# Side-chain replacements in an antibody against a dUTPase

The target was deoxyuridine 5'-triphosphate nucleotidohydrolase (dUTPase) from Pancrustacea.

Target sequence: MPGETGCVLRFVKTTANAFSPVKGSVKAAGFDLRSAYDYEIPARGKELVKTDLQIQLPSGCYGRVAPRSGLAWKNHIDVGAGVIDEDYRGNVGVVMFNHGETSFKVCKGDRIAQLICERIFYPQLEECKELSDTERGAGGFGSTGTN

Starting antibody Fv, with each chain numbered sequentially: VH: EVQLQQSGPELVKPGASVKMSCKASGYNTANNEIHWVKQKPGQGLEWIGYIDIYEDEIKYNEKFKGKATLTSDKSSSTAYMELSSLTSEDSAVYYCARPFSTGYWGQGTLVTVSA VL: DIVMTQSPATLSVTPGDRVSLSCRASQSVDIELHWYRQKSHESPRLLIKYTNDRMSGIPSRFSGSGSGSDFTLSINSVEPEDVGVYYCQNYYGGQGTFGSGTKLEIK

Backbone model:
């Protein structure tokens, strides 16, 4: 069972440029990912930053590549895409958007994002002619009186 | 260009304290650590520690805990190091550096401890 | 505490020689080993980061190799301008340590 007795994130460094993921503290939500190469991300631009890591997620998890809060707040760095399926064995990449007014330099070894292993369900789809009623009903977007 | 500009030389008496500065002019990057390094005349390099100018992260070499205090002012992009209870063993050139981005080092601050 | 041991302490060579400078860590530092050169009366200059990644502007005659605890800086054909003291440094686990240095001099 993930999270109890043997929840393990396995990884392989596919080139000599790769760095092991780092957990900043015992209770950190994710593992810091480090860039395998140097990049220059233009103002208002984007880049695919490679880690040169393969990963094996714990059973029942997907991987979320999330921003580092410091980079998001201070440097206007956002992470796009960011869903790694459980069976993905490609190079883990970080799509970085620079929403700032000046270029952003990524150096080899920089901590650029975090990888979070998130438990999910894999439900089967069932098409129905109708669904059961709920108290909320069709009242999305603030069902208590806002829209 | 990124530069590290250090404060000028200091001549101080034993037992006093000294505070030196390292102003970073810089580009937008993920690693904003300023590292401090001691070099006594004719001797090698000793790592003192680092401070991230924009974060509250500070690390010290155990040898320098209690001797060196690192602080910063993010509004001026300046890192500071204070050395306390000075002795002749503290006479050295002190460098600041950003080793992992471009490898820039400051020009060094000479501290001379003399009666 | 990681101890960095550099050898030899001094290396006297003739221009054109191929030389190797050794750096040994007391425990594995993976690839997080960096090489600096300090010329007389100058600040140190980073030559190679992360074992083998040569910095921009550093001549191709410089190369780094190794992993774990044993690292080498090689100079293919020494030039008179290469005189100086060479330091290795690790930054593994957020703690930095320099080696004692290898002085390279011309005979």
């Amino acid at each position: 069972m993930p999270g109890e007795t043997g929840c393990v994130l396995r990884f392989v460094k596919t080139t000599a440029n790769a760095f092991s993921p780092v957990k900043g503290s015992v209770k950190a939500a994710g593992f810091d990912l480090r860039s395998a190469y140097d990049y220059e991300i233009p103002a208002r631009g984007k880049e695919l930053v490679k880690t040169d890591l393969q990963i094996q997620l714990p059973s029942g998890c997907y991987g979320r590549v999330a921003p580092r809060s410091g980079l998001a707040w201070k440097n206007h760095i956002d992470v796009g895409a960011g869903v790694i399926d459980e069976d993905y064995r490609g190079n883990v990449g970080v799509v970085m958007f620079n929403h700032g007014e000046t270029s952003f330099k990524v150096c080899k070894g920089d901590r650029i994002a975090q990888l979070i292993c998130e438990r999910i369900f894999y439900p089967q789809l069932e098409e129905c002619k109708e669904l059961s009623d709920t108290e909320r009903g069709a009242g999305g977007f603030g069902s208590t009186g806002t829209n | 260009e990124v530069q590290l500009q250090q404060s000028g030389p200091e001549l101080v008496k034993p037992g006093a304290s000294v505070k030196m500065s390292c102003k970073a002019s810089g580009y937008n990057t993920a690693n904003n650590e300023i590292h401090w390094v001691k070099q006594k005349p004719g001797q090698g390099l000793e790592w003192i520690g680092y401070i991230d100018i924009y974060e509250d992260e500070i690390k010290y070499n155990e040898k320098f805990k209690g001797k060196a205090t690192l602080t910063s002012d993010k509004s001026s992009s300046t890192a500071y190091m204070e050395l306390s209870s000075l002795t002749s063993e503290d006479s050295a050139v002190y460098y600041c550096a950003r080793p992992f981005s471009t490898g820039y080092w400051g020009q060094g601050t000479l501290v001379t401890v003399s009666a | 505490d990681i101890v960095m041991t550099q050898s030899p302490a001094t290396l006297s060579v003739t221009p054109g020689d191929r030389v190797s400078l050794s750096c040994r860590a007391s425990q594995s530092v993976d690839i997080e080993l960096h090489w600096y050169r300090q010329k007389s009366h100058e600040s140190p200059r980073l030559l190679i980061k992360y074992t083998n990644d040569r910095m921009s502007g550093i001549p191709s005659r410089f190369s780094g190799s190794g992993s774990g605890s044993d690292f080498t800086l090689s100079i293919n054909s020494v030039e008179p301008e290469d005189v100086g003291v060479y330091y290795c440094q690790n930054y593994y686990g957020g703690q930095g340590t320099f080696g004692s240095g290898t002085k390279l001099e011309i005979k």

All structures and binding changes described here were a model's predictions for each variant, not measurements.

## Step 1: heavy F100W/S101A and light Y50N

Heavy F100W/S101A with light Y50N ranked lower than the starting design, which remained the template. In CDR-L2, light Y50 had rested against target F19 and K108, whereas asparagine kept only F19. In CDR-H3, heavy W100 made no lasting contact and heavy A101 merely grazed target K108. The three replacements came together, so none could be blamed individually.

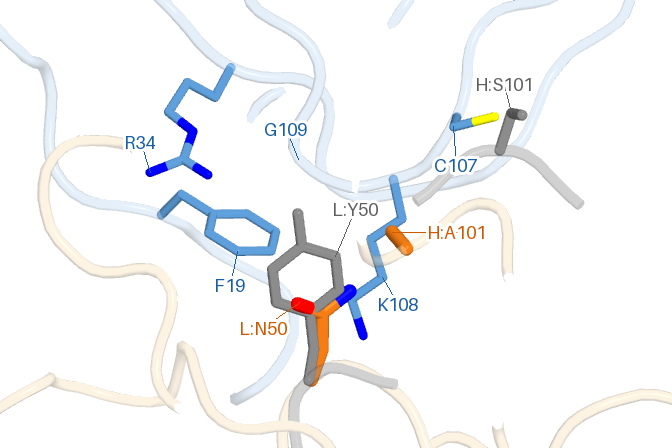
Light Y50N and heavy S101A near target F19, R34 and K108, with old side chains in gray, new ones in orange and target residues in blue. Here and below, any dashes link polar atoms that lie close in one sampled model; the description keeps to bonds found in a majority of the models.

## Step 2: light G94Y

Light G94Y improved predicted binding and was carried forward. Glycine at this CDR-L3 position had made no persistent contact. Tyrosine packed against target V22, D32 and R111 and hydrogen-bonded to D32, while heavy E33 gained a salt bridge to target R111. A large ring with a polar tip probably suited this partly nonpolar, partly charged patch.

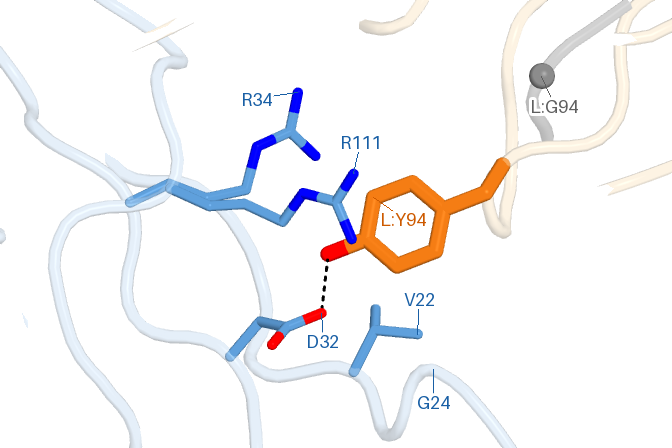
Light G94Y with target V22, D32 and R111.

## Step 3: light D53E

With light D53E, predicted binding was essentially unchanged, and the template was kept. Aspartate in CDR-L2 had only brushed target K108, and the longer glutamate formed a salt bridge with it. Light Y50, however, lost contact with target R34 and G109, which may have offset the gain.

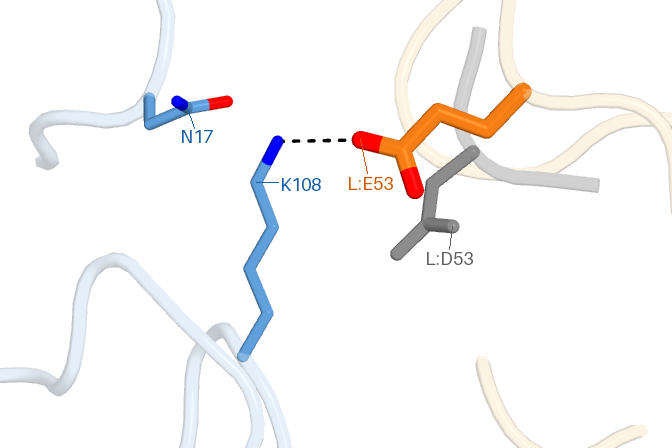
Light D53E with target N17 and K108.

## Step 4: heavy Y50N

The calculation disfavored heavy Y50N, and it was dropped. This CDR-H2 tyrosine had hydrogen-bonded to target R111. Asparagine can also form hydrogen bonds, but it was apparently too short to reach the target.

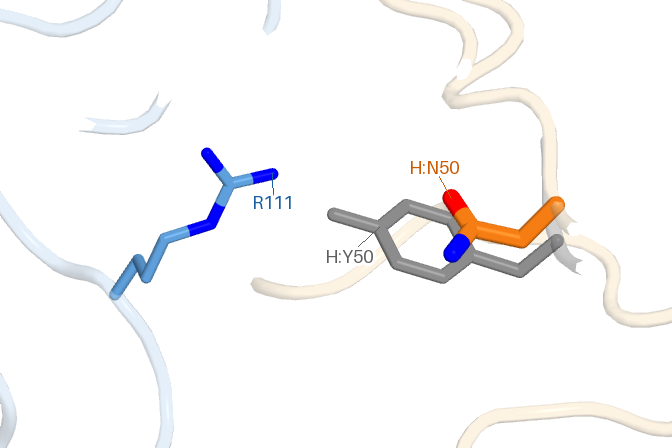
Heavy Y50N with target R111.

## Step 5: light E32Q

The predicted effect of light E32Q was negative, so glutamate stayed. In CDR-L1, it had packed against target F19 and formed a salt bridge with target R34. Glutamine, similar in size but neutral, preserved the packing and lost the bridge, suggesting that the charge mattered.

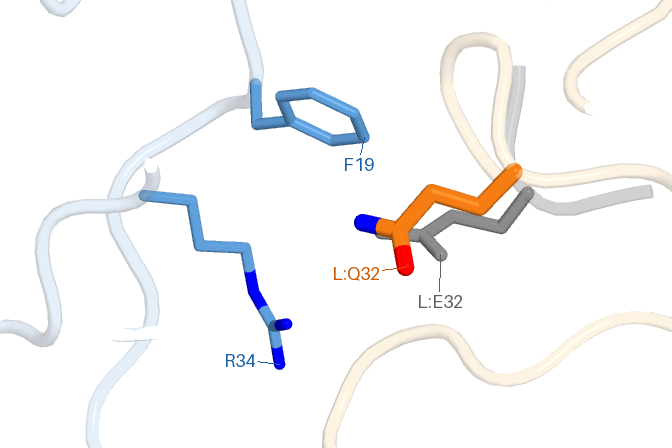
Light E32Q with target F19 and R34.

## Step 6: light Y50K

Light Y50K ranked far lower than the template and was discarded. Tyrosine had lain against target F19, K108 and G109 and hydrogen-bonded to target R34. With lysine, the complex could not be modelled reliably, so the new contacts were unknown. Repulsion from target R34 and K108 was a plausible cause.

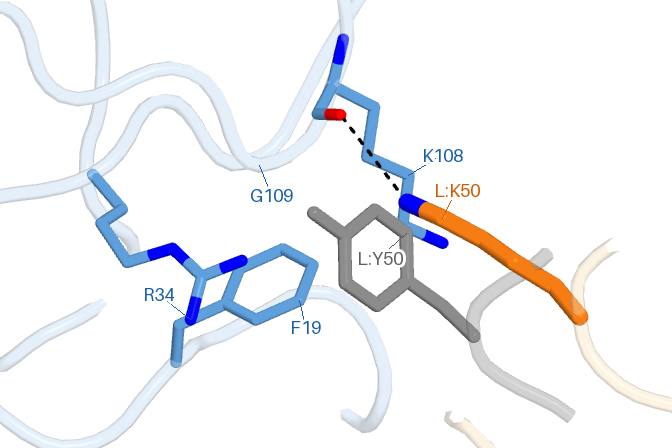
Light Y50K with target F19, R34, K108 and G109.

## Step 7: heavy Y54I

Heavy Y54I was computed to be favorable and entered the template. The CDR-H2 tyrosine had packed on target K74, while isoleucine contacted both G70 and K74 in that helix. Neighboring heavy E55 traded a hydrogen bond with target S69 for one with the target L71 backbone, and heavy A30 and N31 gained packing on target V106 and D110, respectively. The compact, branched side chain may have let both heavy loops settle more closely.

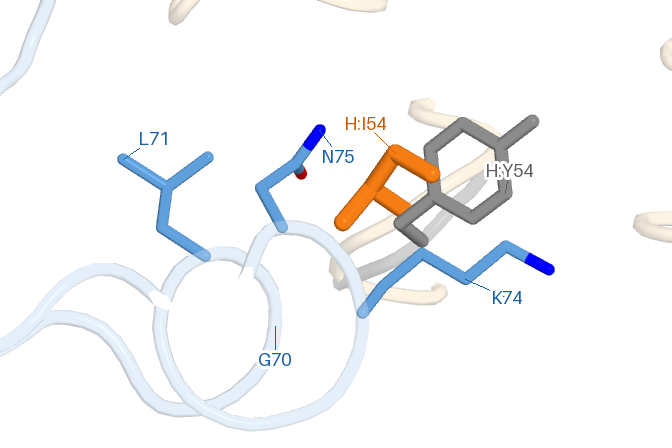
Heavy Y54I with target G70, L71, K74 and N75.

## Step 8: heavy T29F

Predicted binding was reduced by heavy T29F, which was not retained. Threonine in CDR-H1 had made only glancing contacts, whereas phenylalanine packed against target K105 and C107. Light D30 also lost a hydrogen bond to target S20, but the contacts offered no clear explanation for the decline.

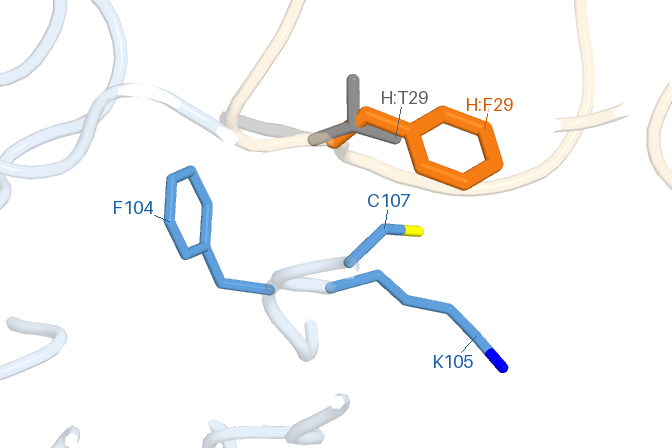
Heavy T29F with target F104, K105 and C107.

## Step 9: heavy T102P and light D30E/D53E

The calculation favored heavy T102P with light D30E/D53E, and all three joined the template. Neither threonine nor proline at heavy 102 held a contact with the target, although adjacent heavy S101 gained a hydrogen bond to target D110. Light E30 preserved the aspartate's salt bridge to target K13 and hydrogen bond to target S20. Light E53 again paired with target K108.

Proline may have stiffened CDR-H3, but no single replacement could be credited. Light D53E alone had made no predicted difference on an earlier template.

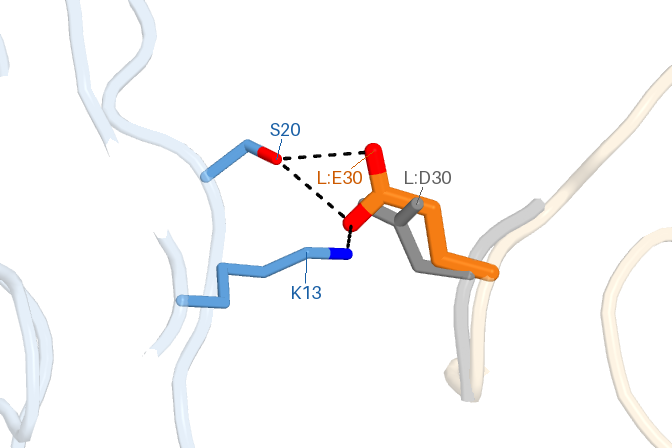
Light D30E with target K13 and S20.

## Step 10: heavy Y50E

Heavy Y50E ranked lower, leaving the template as it was. Although glutamate could in principle pair with target R111, it made no stable contact, and the tyrosine's hydrogen bond was lost. Together with the asparagine result, this suggested a need for tyrosine's reach or bulk.

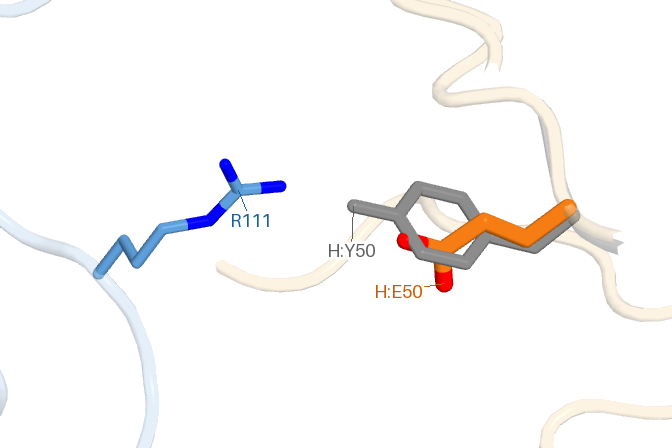
Heavy Y50E with target R111.

## Step 11: light I31N

Light I31N left predicted binding about the same and was not adopted. Isoleucine in CDR-L1 had packed against target F19, while asparagine only skimmed target A16, A18 and F19. That hydrophobic contact seemed to contribute little.

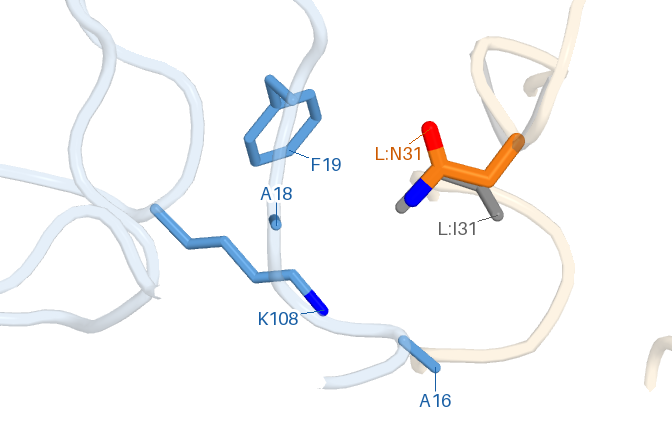
Light I31N with target A16, A18 and F19.

## Step 12: light G93K

The predicted effect of light G93K was neutral, and glycine was kept. Lysine added packing on target V22 where this CDR-L3 position had had no regular contact. It found no charged partner, which may explain the lack of benefit.

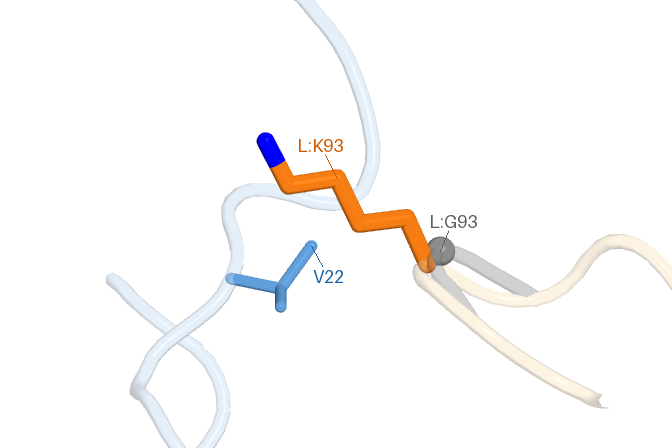
Light G93K with target V22.

## Step 13: light Y91N

Light Y91N ranked level with the template and was set aside. The CDR-L3 tyrosine had grazed target R34 and R111, and asparagine grazed only R34. Heavy Y50 also lost its hydrogen bond to target R111, implying that this bond alone did not explain the preference for tyrosine at heavy 50.

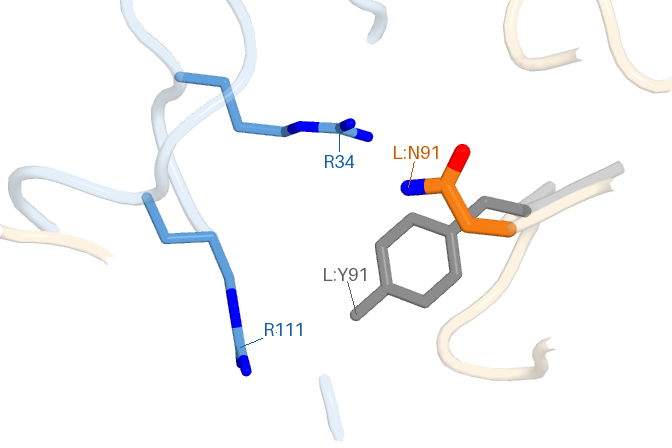
Light Y91N with target R34 and R111.

## Step 14: light I31L

For light I31L, the calculation showed no clear preference, so isoleucine remained. Leucine gave up the packing on target F19 and only brushed target A16. Both polar and nonpolar replacements had now been tolerated, suggesting a peripheral position.

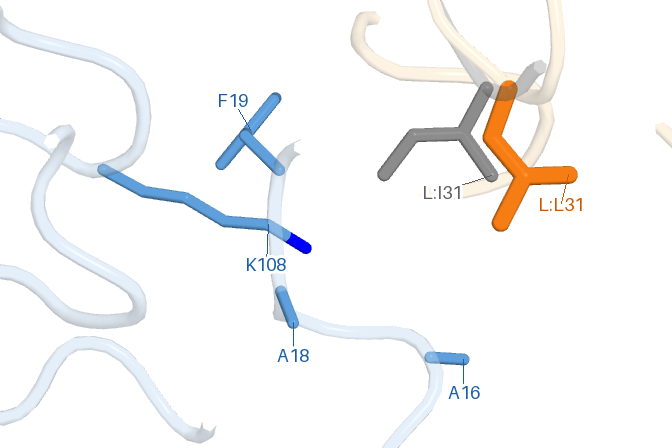
Light I31L with target A16, A18 and F19.

## Step 15: light Y50N

On its own, light Y50N left predicted binding essentially unchanged and was not carried forward. Asparagine retained contact with target F19 but lost the tyrosine's packing on target K108 and G109. The ring thus appeared dispensable in this template, consistent with charge having caused the lysine penalty. Because the template had changed, this did not settle the cause of the decline in step 1.

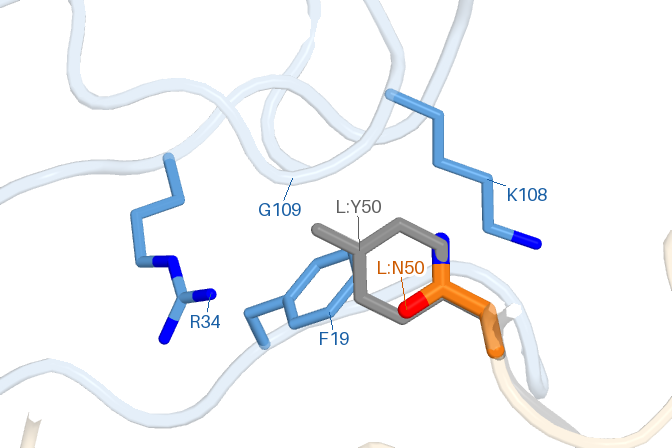
Light Y50N with target F19, R34, K108 and G109.

## Step 16: heavy A30D

Heavy A30D was computed to be strongly unfavorable and was rejected. The CDR-H1 alanine had nestled against target F104, V106 and D110, with a backbone hydrogen bond to target K105. Aspartate kept these contacts and added a hydrogen bond to the target C107 backbone, but brought its negative charge close to target D110. Repulsion, and the cost of burying a carboxylate among nonpolar groups, probably outweighed the extra bond.

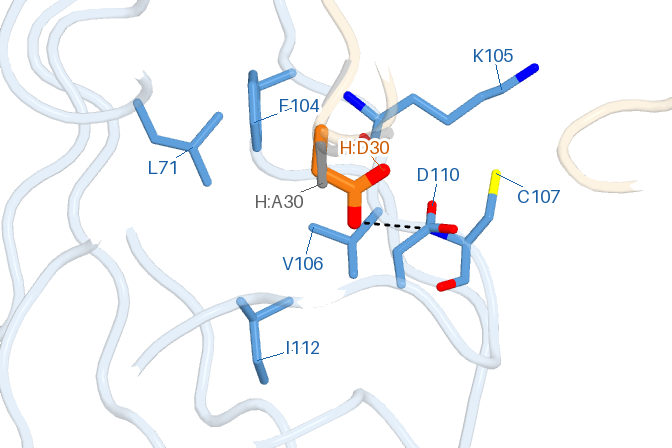
Heavy A30D with target F104, K105, V106, C107 and D110.

## Step 17: heavy N28F/E55Y and light Y94N

Predicted binding was greatly reduced by heavy N28F/E55Y with light Y94N, and the template stood. Heavy N28 had hydrogen-bonded to target N75 and the backbone of target T102, S103 and K105, whereas phenylalanine scarcely reached K105. Heavy Y55 packed along target R68, G70 and L71 but lacked the glutamate's salt bridge to R68. Light N94 replaced the tyrosine's broad contact with a hydrogen bond to target R111. Any of these losses could have contributed.

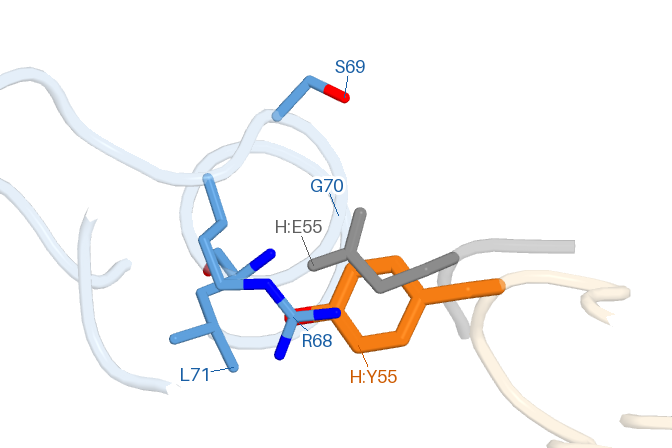
Heavy E55Y with target R68, S69, G70 and L71.

## The resulting design

The best design was the template from step 9, carrying heavy Y54I/T102P and light D30E/D53E/G94Y. It ranked far higher than the starting design, and its interface was predicted with confidence.

Final sequence: VH: EVQLQQSGPELVKPGASVKMSCKASGYNTANNEIHWVKQKPGQGLEWIGYIDIIEDEIKYNEKFKGKATLTSDKSSSTAYMELSSLTSEDSAVYYCARPFSPGYWGQGTLVTVSA VL: DIVMTQSPATLSVTPGDRVSLSCRASQSVEIELHWYRQKSHESPRLLIKYTNERMSGIPSRFSGSGSGSDFTLSINSVEPEDVGVYYCQNYYGYQGTFGSGTKLEIK

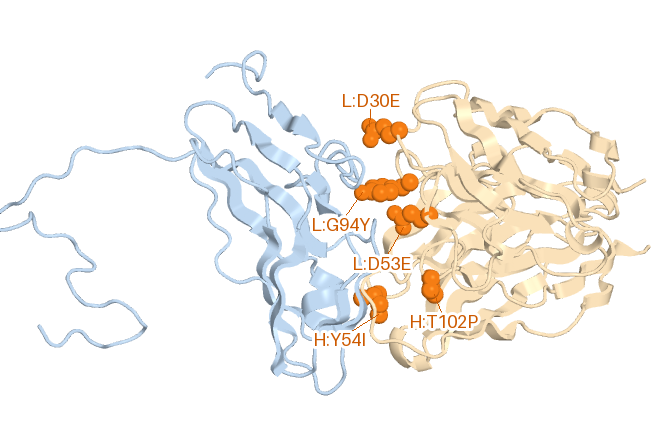
The whole final complex, with the target in pale blue, the binder in pale orange and side chains that differ from the start as orange spheres.

## What the target wants from a binder

The predictions favored tyrosine at light 94 against target V22, D32 and R111, tyrosine at heavy 50 near target R111, and a compact hydrophobic isoleucine at heavy 54 against the target helix. They also favored a negative charge at light 32, opposite target R34, and small, uncharged alanine at heavy 30.

Other acidic residues met the target's basic ones: heavy E33 and E57 at R111, heavy E55 at R68, light E30 at K13 and light E53 at K108. Heavy N28 supplied a network of hydrogen bonds along the target backbone. The individual value of these contacts was not established, and light 31, 91 and 93 tolerated the replacements tried.

The calculation most strongly disfavored like charges at the interface, namely aspartate at heavy 30 and lysine at light 50, along with the combined replacement of heavy N28, heavy E55 and light Y94. It also disfavored a bulky ring at heavy 29, where added packing came with poorer predicted binding.